A binder for this site on a bacterial HicB family antitoxin had to suit two kinds of chemistry at once. The target's strands presented aromatic rings, which favor close nonpolar contact, while acidic and small polar side chains around them offered charges and hydrogen bonds that are costly to bury without a partner.

Target sequence: MNRTEYKNQHAKEHYDRINFRIPIGEKERIRAAASAIGMSVNEYLYALICNDLASGESKFGKKKQGFNEEQRRMLEKWQVPKKYYDMIEDMSYSKEEGYFIYLKDGFINDVTGSRSIHCEKTSEVRRVIGKTHKK

Starting binder sequence: NRMSVKEGIRLHEEVLKDESLSISELIRLMQEIIRNAGIKESSPSYRHLSDTLSAEIAKRAKELAAQ

Computed backbone of the complex, before any changes:
């Protein structure tokens, strides 16, 4: 297998390709933004896209919602202090994955450095969410 | 799967603390953890890994800009 064939085979086995068109000049803005944080353009764009996909619903057209009854039961069962209720955007649990709390935009948890909290036990939830503050 | 989802999250959190790893290495290691733990793109675990990685990348970018 020559070098060109190896490179083509490697790319097919590990990467997808998405093509899109952007206004002239925008490529240089994207390149500069990625370079400012030491990333390639691909790394930069992929990290941003993954963050949006991982947020659950598209941010376009997203509406604020209160907690349903199941979520209120979770908050009580996990012993989340009520002062944090207005800071929480979403929460979930499964036996296999553990406890997740996702904070509203504008809040940061010092344990994770992000809006996202994961705990394996309910006893950890109260301690970890207590490290939350407004950005 | 080579590891559990919880083991994958623990490893990911340890990886993010390793300042000797480049951003490209952080991304690659997260992808390997996702694959080895069988973490689905629709799961809360995927969101957690992605969000904590993005926060670490943003933190490093802010530190570079302040130098």
């Amino acid at each position: 297998m020559n070098r060109t064939e190896y490179k083509n085979q490697h790319a097919k086995e590990h990467y997808d390709r998405i093509n899109f068109r952007i206004p002239i000049g925008e490529k240089e803005r994207i390149r500069a933004a990625a370079s400012a944080i030491g990333m390639s353009v691909n790394e930069y764009l992929y990290a941003l896209i993954c963050n949006d996909l991982a947020s659950g619903e598209s941010k376009f057209g997203k509406k604020k919602q209160g907690f349903n009854e199941e979520q209120r039961r979770m908050l009580e069962k996990w012993q989340v202090p009520k002062k944090y209720y207005d800071m929480i955007e979403d929460m979930s649990y499964s036996k296999e994955e553990g406890y997740f709390i996702y904070l509203k935009d504008g809040f940061i948890n010092d344990v994770t450095g992000s809006r996202s909290i994961h705990c394996e036990k309910t006893s950890e939830v109260r301690r970890v969410i207590g490290k939350t503050h407004k950005k | 799967n080579r590891m559990s989802v919880k083991e994958g999250i623990r490893l990911h959190e340890e990886v993010l603390k390793d300042e000797s790893l480049s951003i490209s290495e952080l991304i690659r290691l997260m992808q390997e953890i996702i694959r080895n733990a069988g973490i689905k793109e629709s799961s809360p675990s995927y969101r957690h890994l992605s969000d904590t990685l993005s926060a670490e990348i943003a933190k490093r970018a802010k530190e570079l800009a302040a130098q």

All structures here were computed, and each effect on binding was a judgment drawn from a predicted interface, never a measurement.

In the starting model, the binder's first helix reached the target's Glu97, Phe100, His118 and Glu120. The beginning of its third helix lay against the same region, while its second helix and the far end of the third met another surface, around the target's Ile37, Met39 and Tyr46. This design served as the initial running best.

Ser45Asn/Leu64Tyr was a far poorer predicted binder. In the binder's third helix, Ser45 had hydrogen-bonded to the target's Glu97, and Leu64 had rested on the target's Ile37. Both replacements were bulkier and may have fitted badly, but the variant could not be placed reliably enough to tell.

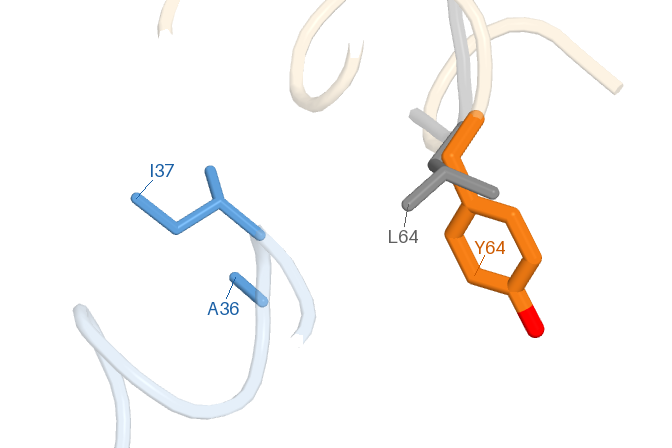
Leu64Tyr is overlaid on the earlier pose near the target's Ala36 and Ile37, with the old side chain gray, the new one orange and target residues blue. Dashes in these pictures mark polar contacts in a single prediction; the text goes by what most predictions agree on, which may be fewer bonds.

With Gln31Tyr/His48Gln, the modelled interface deteriorated sharply, and the binding position became uncertain. Gln31 in the binder's second helix had only grazed the target's Tyr46, whereas His48 in the third had nestled against the target's Phe100, Ser116, Ile117 and His118, hydrogen-bonding to Ser116. Losing that flat, polar ring seemed the likelier cause, though the mutations were not separated.

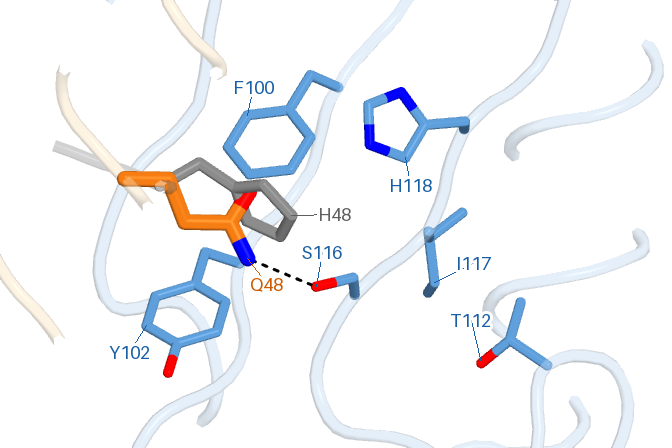
His48Gln is shown among the target's Phe100, Tyr102, Thr112, Ser116, Ile117 and His118.

Ile9Gln/Ala61Val ranked lower. Ile9, in the binder's first helix, had covered both Phe100 and His118 of the target, and glutamine reached only His118. Valine kept the contact Ala61 had made with the target's Ile37, so reduced nonpolar cover of Phe100 was a plausible explanation.

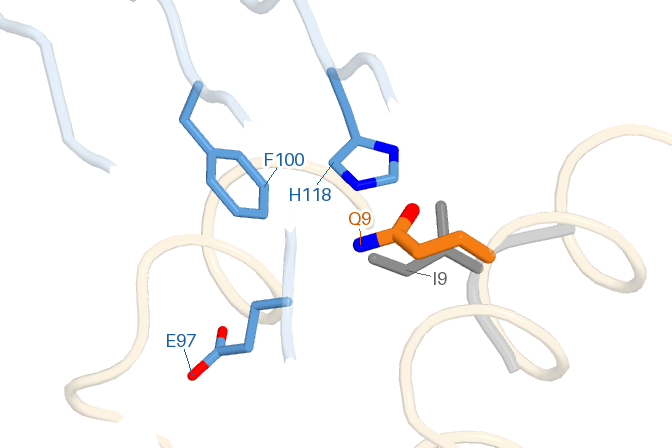
Ile9Gln is shown with the target's Glu97, Phe100 and His118.

Predicted binding was weaker for Arg10His/Ala55Asn. Arg10, in the binder's first helix, had formed a salt bridge with the target's Glu120, while the shorter, mostly neutral histidine found no lasting partner. Asparagine touched the target's Ser114 as Ala55 had, which pointed tentatively to the lost charge pair.

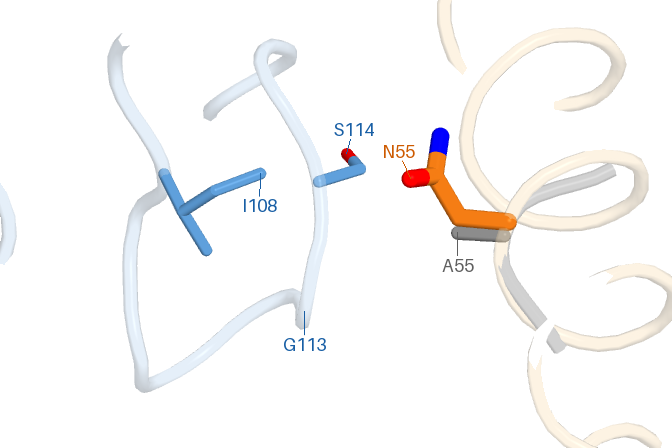
Ala55Asn is shown near the target's Ile108, Gly113 and Ser114.

Pro44Glu/Asp51Lys was expected to hurt binding badly. Pro44, at the head of the binder's third helix, had leaned on the target's Phe100, and Asp51 on the target's Ser116. No dependable pose emerged, but placing an acid near the target's Asp90 and Glu97, or reversing the charge at binder position 51, could each have been disruptive.

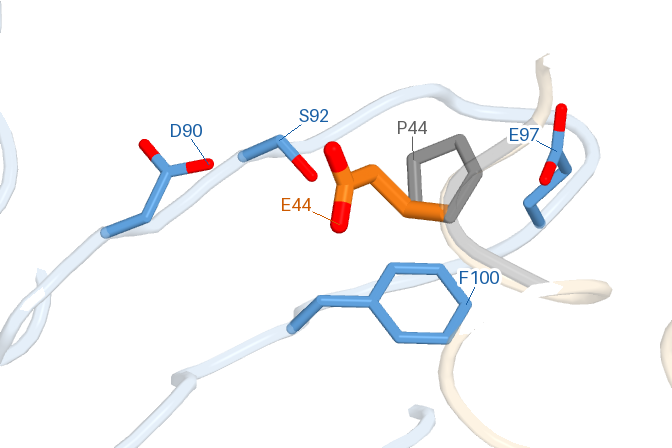
Pro44Glu is overlaid on the earlier pose with the target's Asp90, Ser92, Glu97 and Phe100.

Ile27Glu/Ser45Lys ranked much lower. Glutamate in the binder's second helix gave up the contact Ile27 had made with the target's Tyr46. Lysine formed a salt bridge with the target's Glu97 and touched Phe100, but the serine's hydrogen bonds disappeared and the binder shifted. Together with the asparagine variant, this suggested that binder position 45 suited a small hydrogen-bonding group better than a longer one.

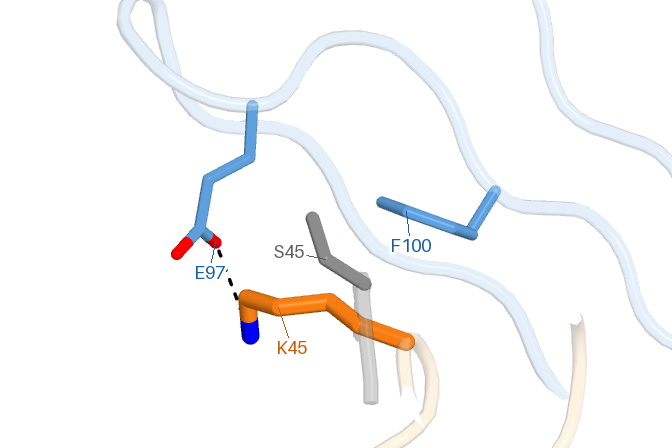
Ser45Lys is shown with the target's Glu97 and Phe100.

The modelled interface also deteriorated greatly with Ser43Val/Ile57Ser, which had no trustworthy placement. Ser43, in the loop before the binder's third helix, had just brushed the target's Glu97, and Ile57 had sat against the target's Met39 and Ala47. Serine often caps a helix and isoleucine supplies nonpolar bulk, so either loss might have mattered.

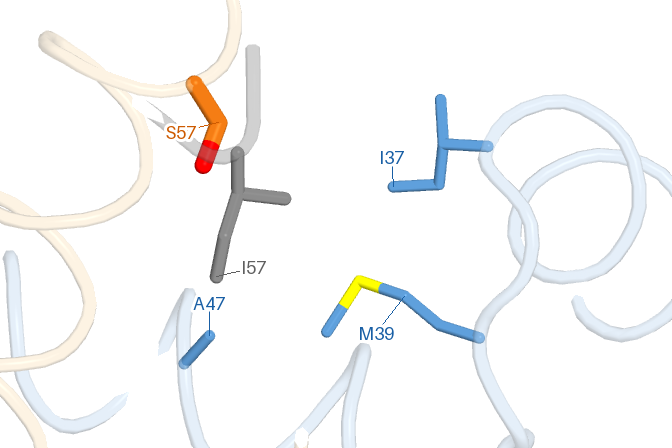
Ile57Ser is overlaid on the earlier pose beside the target's Ile37, Met39 and Ala47.

Ser20Arg/Lys59Arg was a better predicted binder and became the running best. Neither the binder's loop position 20 nor its third-helix position 59 touched the target consistently, before or after. The pose moved, and the binder's Ser24 lost its hydrogen bond to the target's Glu43. In this design the binder's Asp51 hydrogen-bonded to the target's Tyr102, but the mutated residues' own contacts did not explain the gain.

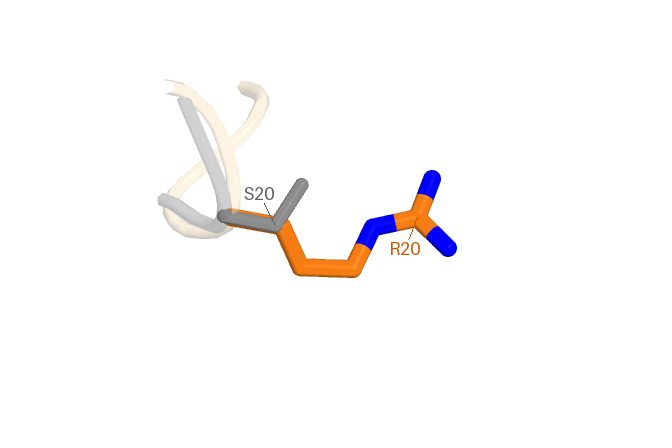
Ser20Arg is shown with no target residue close enough to be drawn.

Against this new running best, Lys6Glu/Asp51Asn had much weaker predicted binding and no well-defined pose. Lys6, in the binder's first helix, had hydrogen-bonded to the backbone of the target's Lys95 and lain among Glu96, Glu97 and Glu120, where another acid would probably be repelled. Neutralizing the binder's Asp51 may also have weakened its bond to the target's Tyr102.

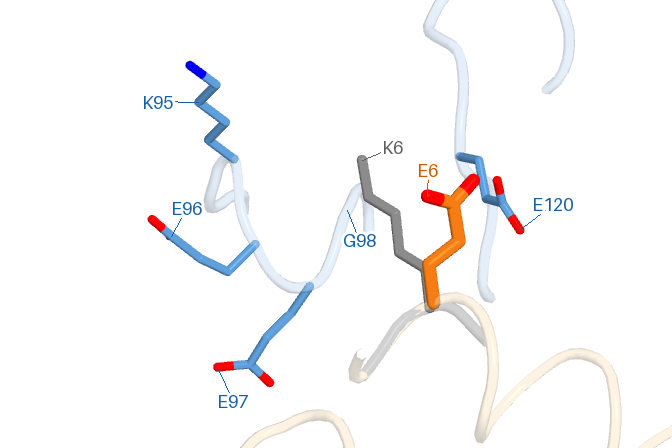
Lys6Glu is overlaid on the earlier pose among the target's Lys95, Glu96, Glu97, Gly98 and Glu120.

Lys6Gly/Pro44Ala fell far below the running best. Glycine kept none of the lysine's contacts and may have loosened the helix. Alanine still met the target's Phe100 and, having the amide hydrogen that proline lacks, gained a backbone hydrogen bond to Tyr102. However, the binder shifted and its Asp51 let go of that tyrosine, a loss that new contacts elsewhere apparently did not offset.

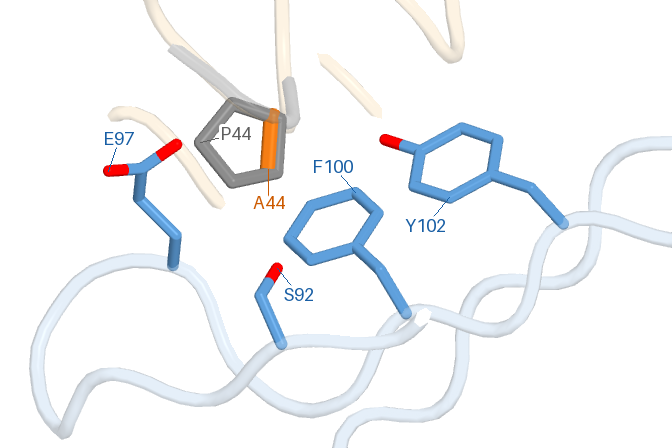
Pro44Ala is shown with the old binder overlaid on the new pose, near the target's Ser92, Glu97, Phe100 and Tyr102.

Lys6His/Ile9Trp made a markedly poorer predicted binder, with no convincing position on the target. Histidine lacked the reach and dependable charge that Lys6 had brought to the target's acidic loop. Tryptophan may have been too large for the space Ile9 had filled against the target's Phe100 and His118.

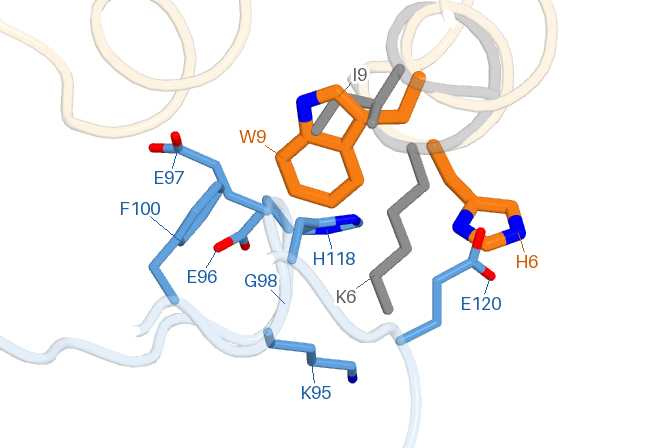
Lys6His/Ile9Trp is overlaid on the earlier pose with the target's Lys95, Glu96, Glu97, Gly98, Phe100, His118 and Glu120.

The modelled interface improved with Ser4Thr/Glu13Arg, and both mutations joined the running best. Binder position 4, in a loop, remained without a regular target partner. In the first helix, Arg13 brushed the target's His118 where glutamate had made no lasting contact, and Arg10 kept its salt bridge to the target's Glu120 while losing its packing there. Replacing an acid with a base near this acidic surface may have helped, though the contacts offered little explanation.

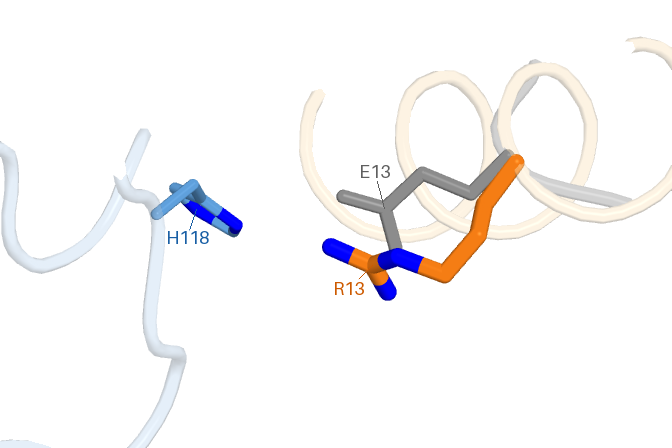
Glu13Arg is shown beside the target's His118.

Lys6Ala/Ser43Lys ranked below that design. Alanine retained contact with the target's Glu120 but lost Glu97 and the hydrogen bond to the Lys95 backbone. The new lysine in the binder's loop lay against the target's Glu97, and the pose shifted. A positive charge supplied from there seemingly did not replace the anchoring by the binder's Lys6.

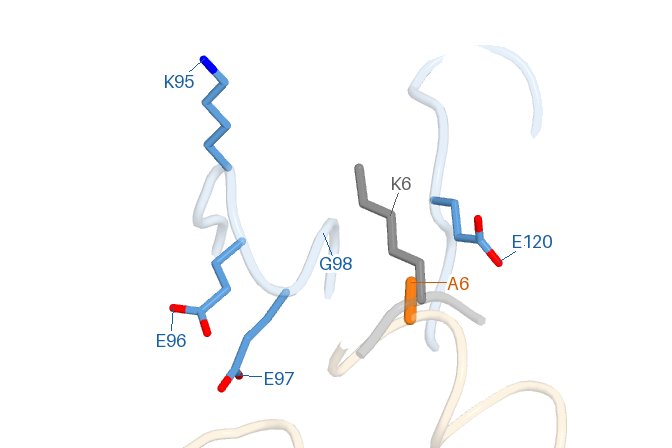
Lys6Ala is shown with the target's Lys95, Glu96, Glu97, Gly98 and Glu120.

Predicted binding dropped steeply with Pro44Asn/Thr52Asn. The binder's Asn44 kept the contact with the target's Phe100 and added hydrogen bonds to Ser92 and Tyr102, while its Asn52 bonded to the target's Ser114, which threonine had only skimmed. Yet the binder's Asp51 again lost the target's Tyr102, as it had in the Pro44Ala variant. The extra hydrogen bonds may have come at the expense of a better arrangement.

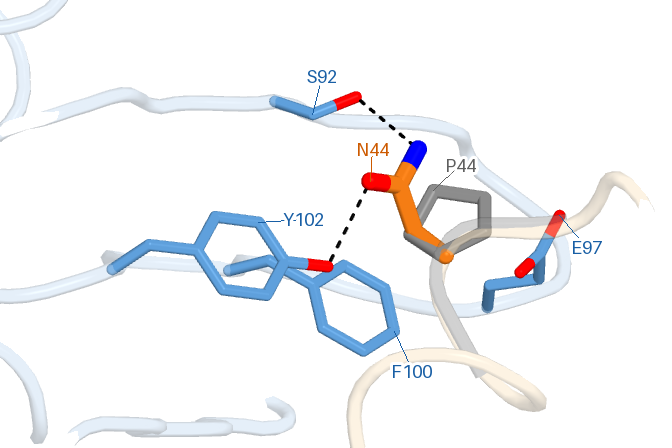
Pro44Asn is shown with the old binder overlaid on the new pose, beside the target's Ser92, Glu97, Phe100 and Tyr102.

Val5Ala/Arg10Pro was expected to hurt binding severely. Valine's packing against the target's Glu97 dwindled to a light touch, and proline could not form the salt bridge to Glu120. The binder's Lys6 and Asp51 also lost packing against the target's Glu120 and Tyr102, respectively, perhaps because proline disturbed the first helix.

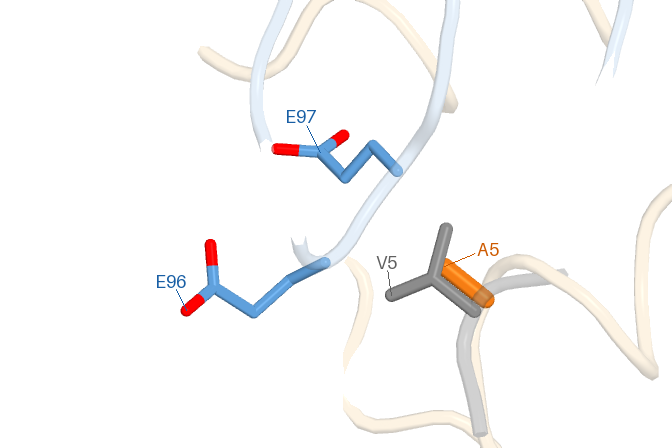
Val5Ala is shown next to the target's Glu96 and Glu97.

For Arg10Met/Arg47Phe, the modelled interface was much worse. Methionine touched the target's Glu120 but could not pair with its charge, and phenylalanine in the third helix met the target's Tyr102 as arginine had. The binder's Asp51 left that tyrosine to bond with the target's Ser114 and Ser116, and its Arg13 bonded to the target's His118 backbone. These gains apparently did not make up for the lost polar pairings.

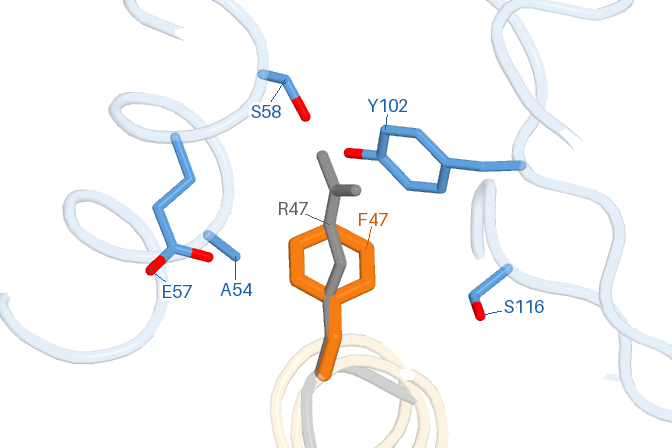
Arg47Phe is shown with the old binder overlaid on the new pose, among the target's Ala54, Glu57, Ser58, Tyr102 and Ser116.

Val5Leu/His48Asn ranked far lower. Leucine extended valine's contact with the target's Glu97 to Glu96. Asparagine preserved the histidine's contact with the target's Phe100 and its hydrogen bond to Ser116, but no longer reached Ile117 or His118, and the pose moved. Alongside the glutamine variant, this suggested that the ring's shape mattered as well as its hydrogen bonding.

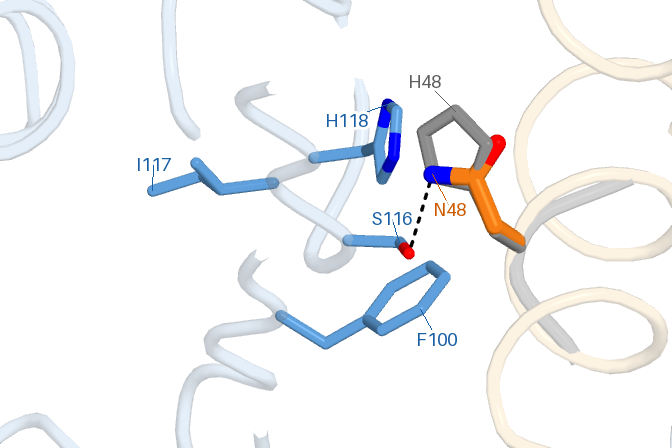
His48Asn is shown with the target's Phe100, Ser116, Ile117 and His118.

The best design overall carried Ser4Thr/Glu13Arg/Ser20Arg/Lys59Arg. It was a far better predicted binder than the start, with a confidently modelled interface.

Final binder sequence: NRMTVKEGIRLHREVLKDERLSISELIRLMQEIIRNAGIKESSPSYRHLSDTLSAEIARRAKELAAQ

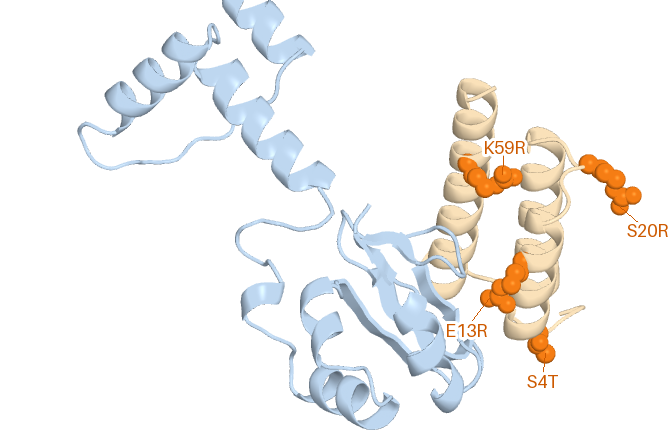
The whole final complex is shown with the target pale blue, the binder pale orange and side chains that differ from the start as orange spheres.

The predictions favored a binder whose first and third helices held the target's strands and neighboring loops, and the early contacts around the target's Ile37, Met39 and Tyr46 were absent from the final interface. Because mutations came in pairs, the preference at each position remained an inference. Against the target's Phe100 and His118, the models favored a medium nonpolar side chain at binder position 9, proline at 44 and histidine at 48, which also bonded to the target's Ser116. The target's acidic residues appeared to suit long, positive side chains at binder positions 6 and 10, with valine at 5 and a small serine at 45 meeting the target's Glu97. Arginine at binder position 47 and aspartate at 51 engaged the target's Tyr102, while alanine at 55 rested on the target's Ser114.

The predictions argued against removing those positive charges, enlarging binder position 45, replacing the binder's Pro44 or His48, and trading the bond to the target's Tyr102 for new hydrogen bonds nearby. The gains came from leaving these central residues intact while mutating peripheral ones, mostly to arginine.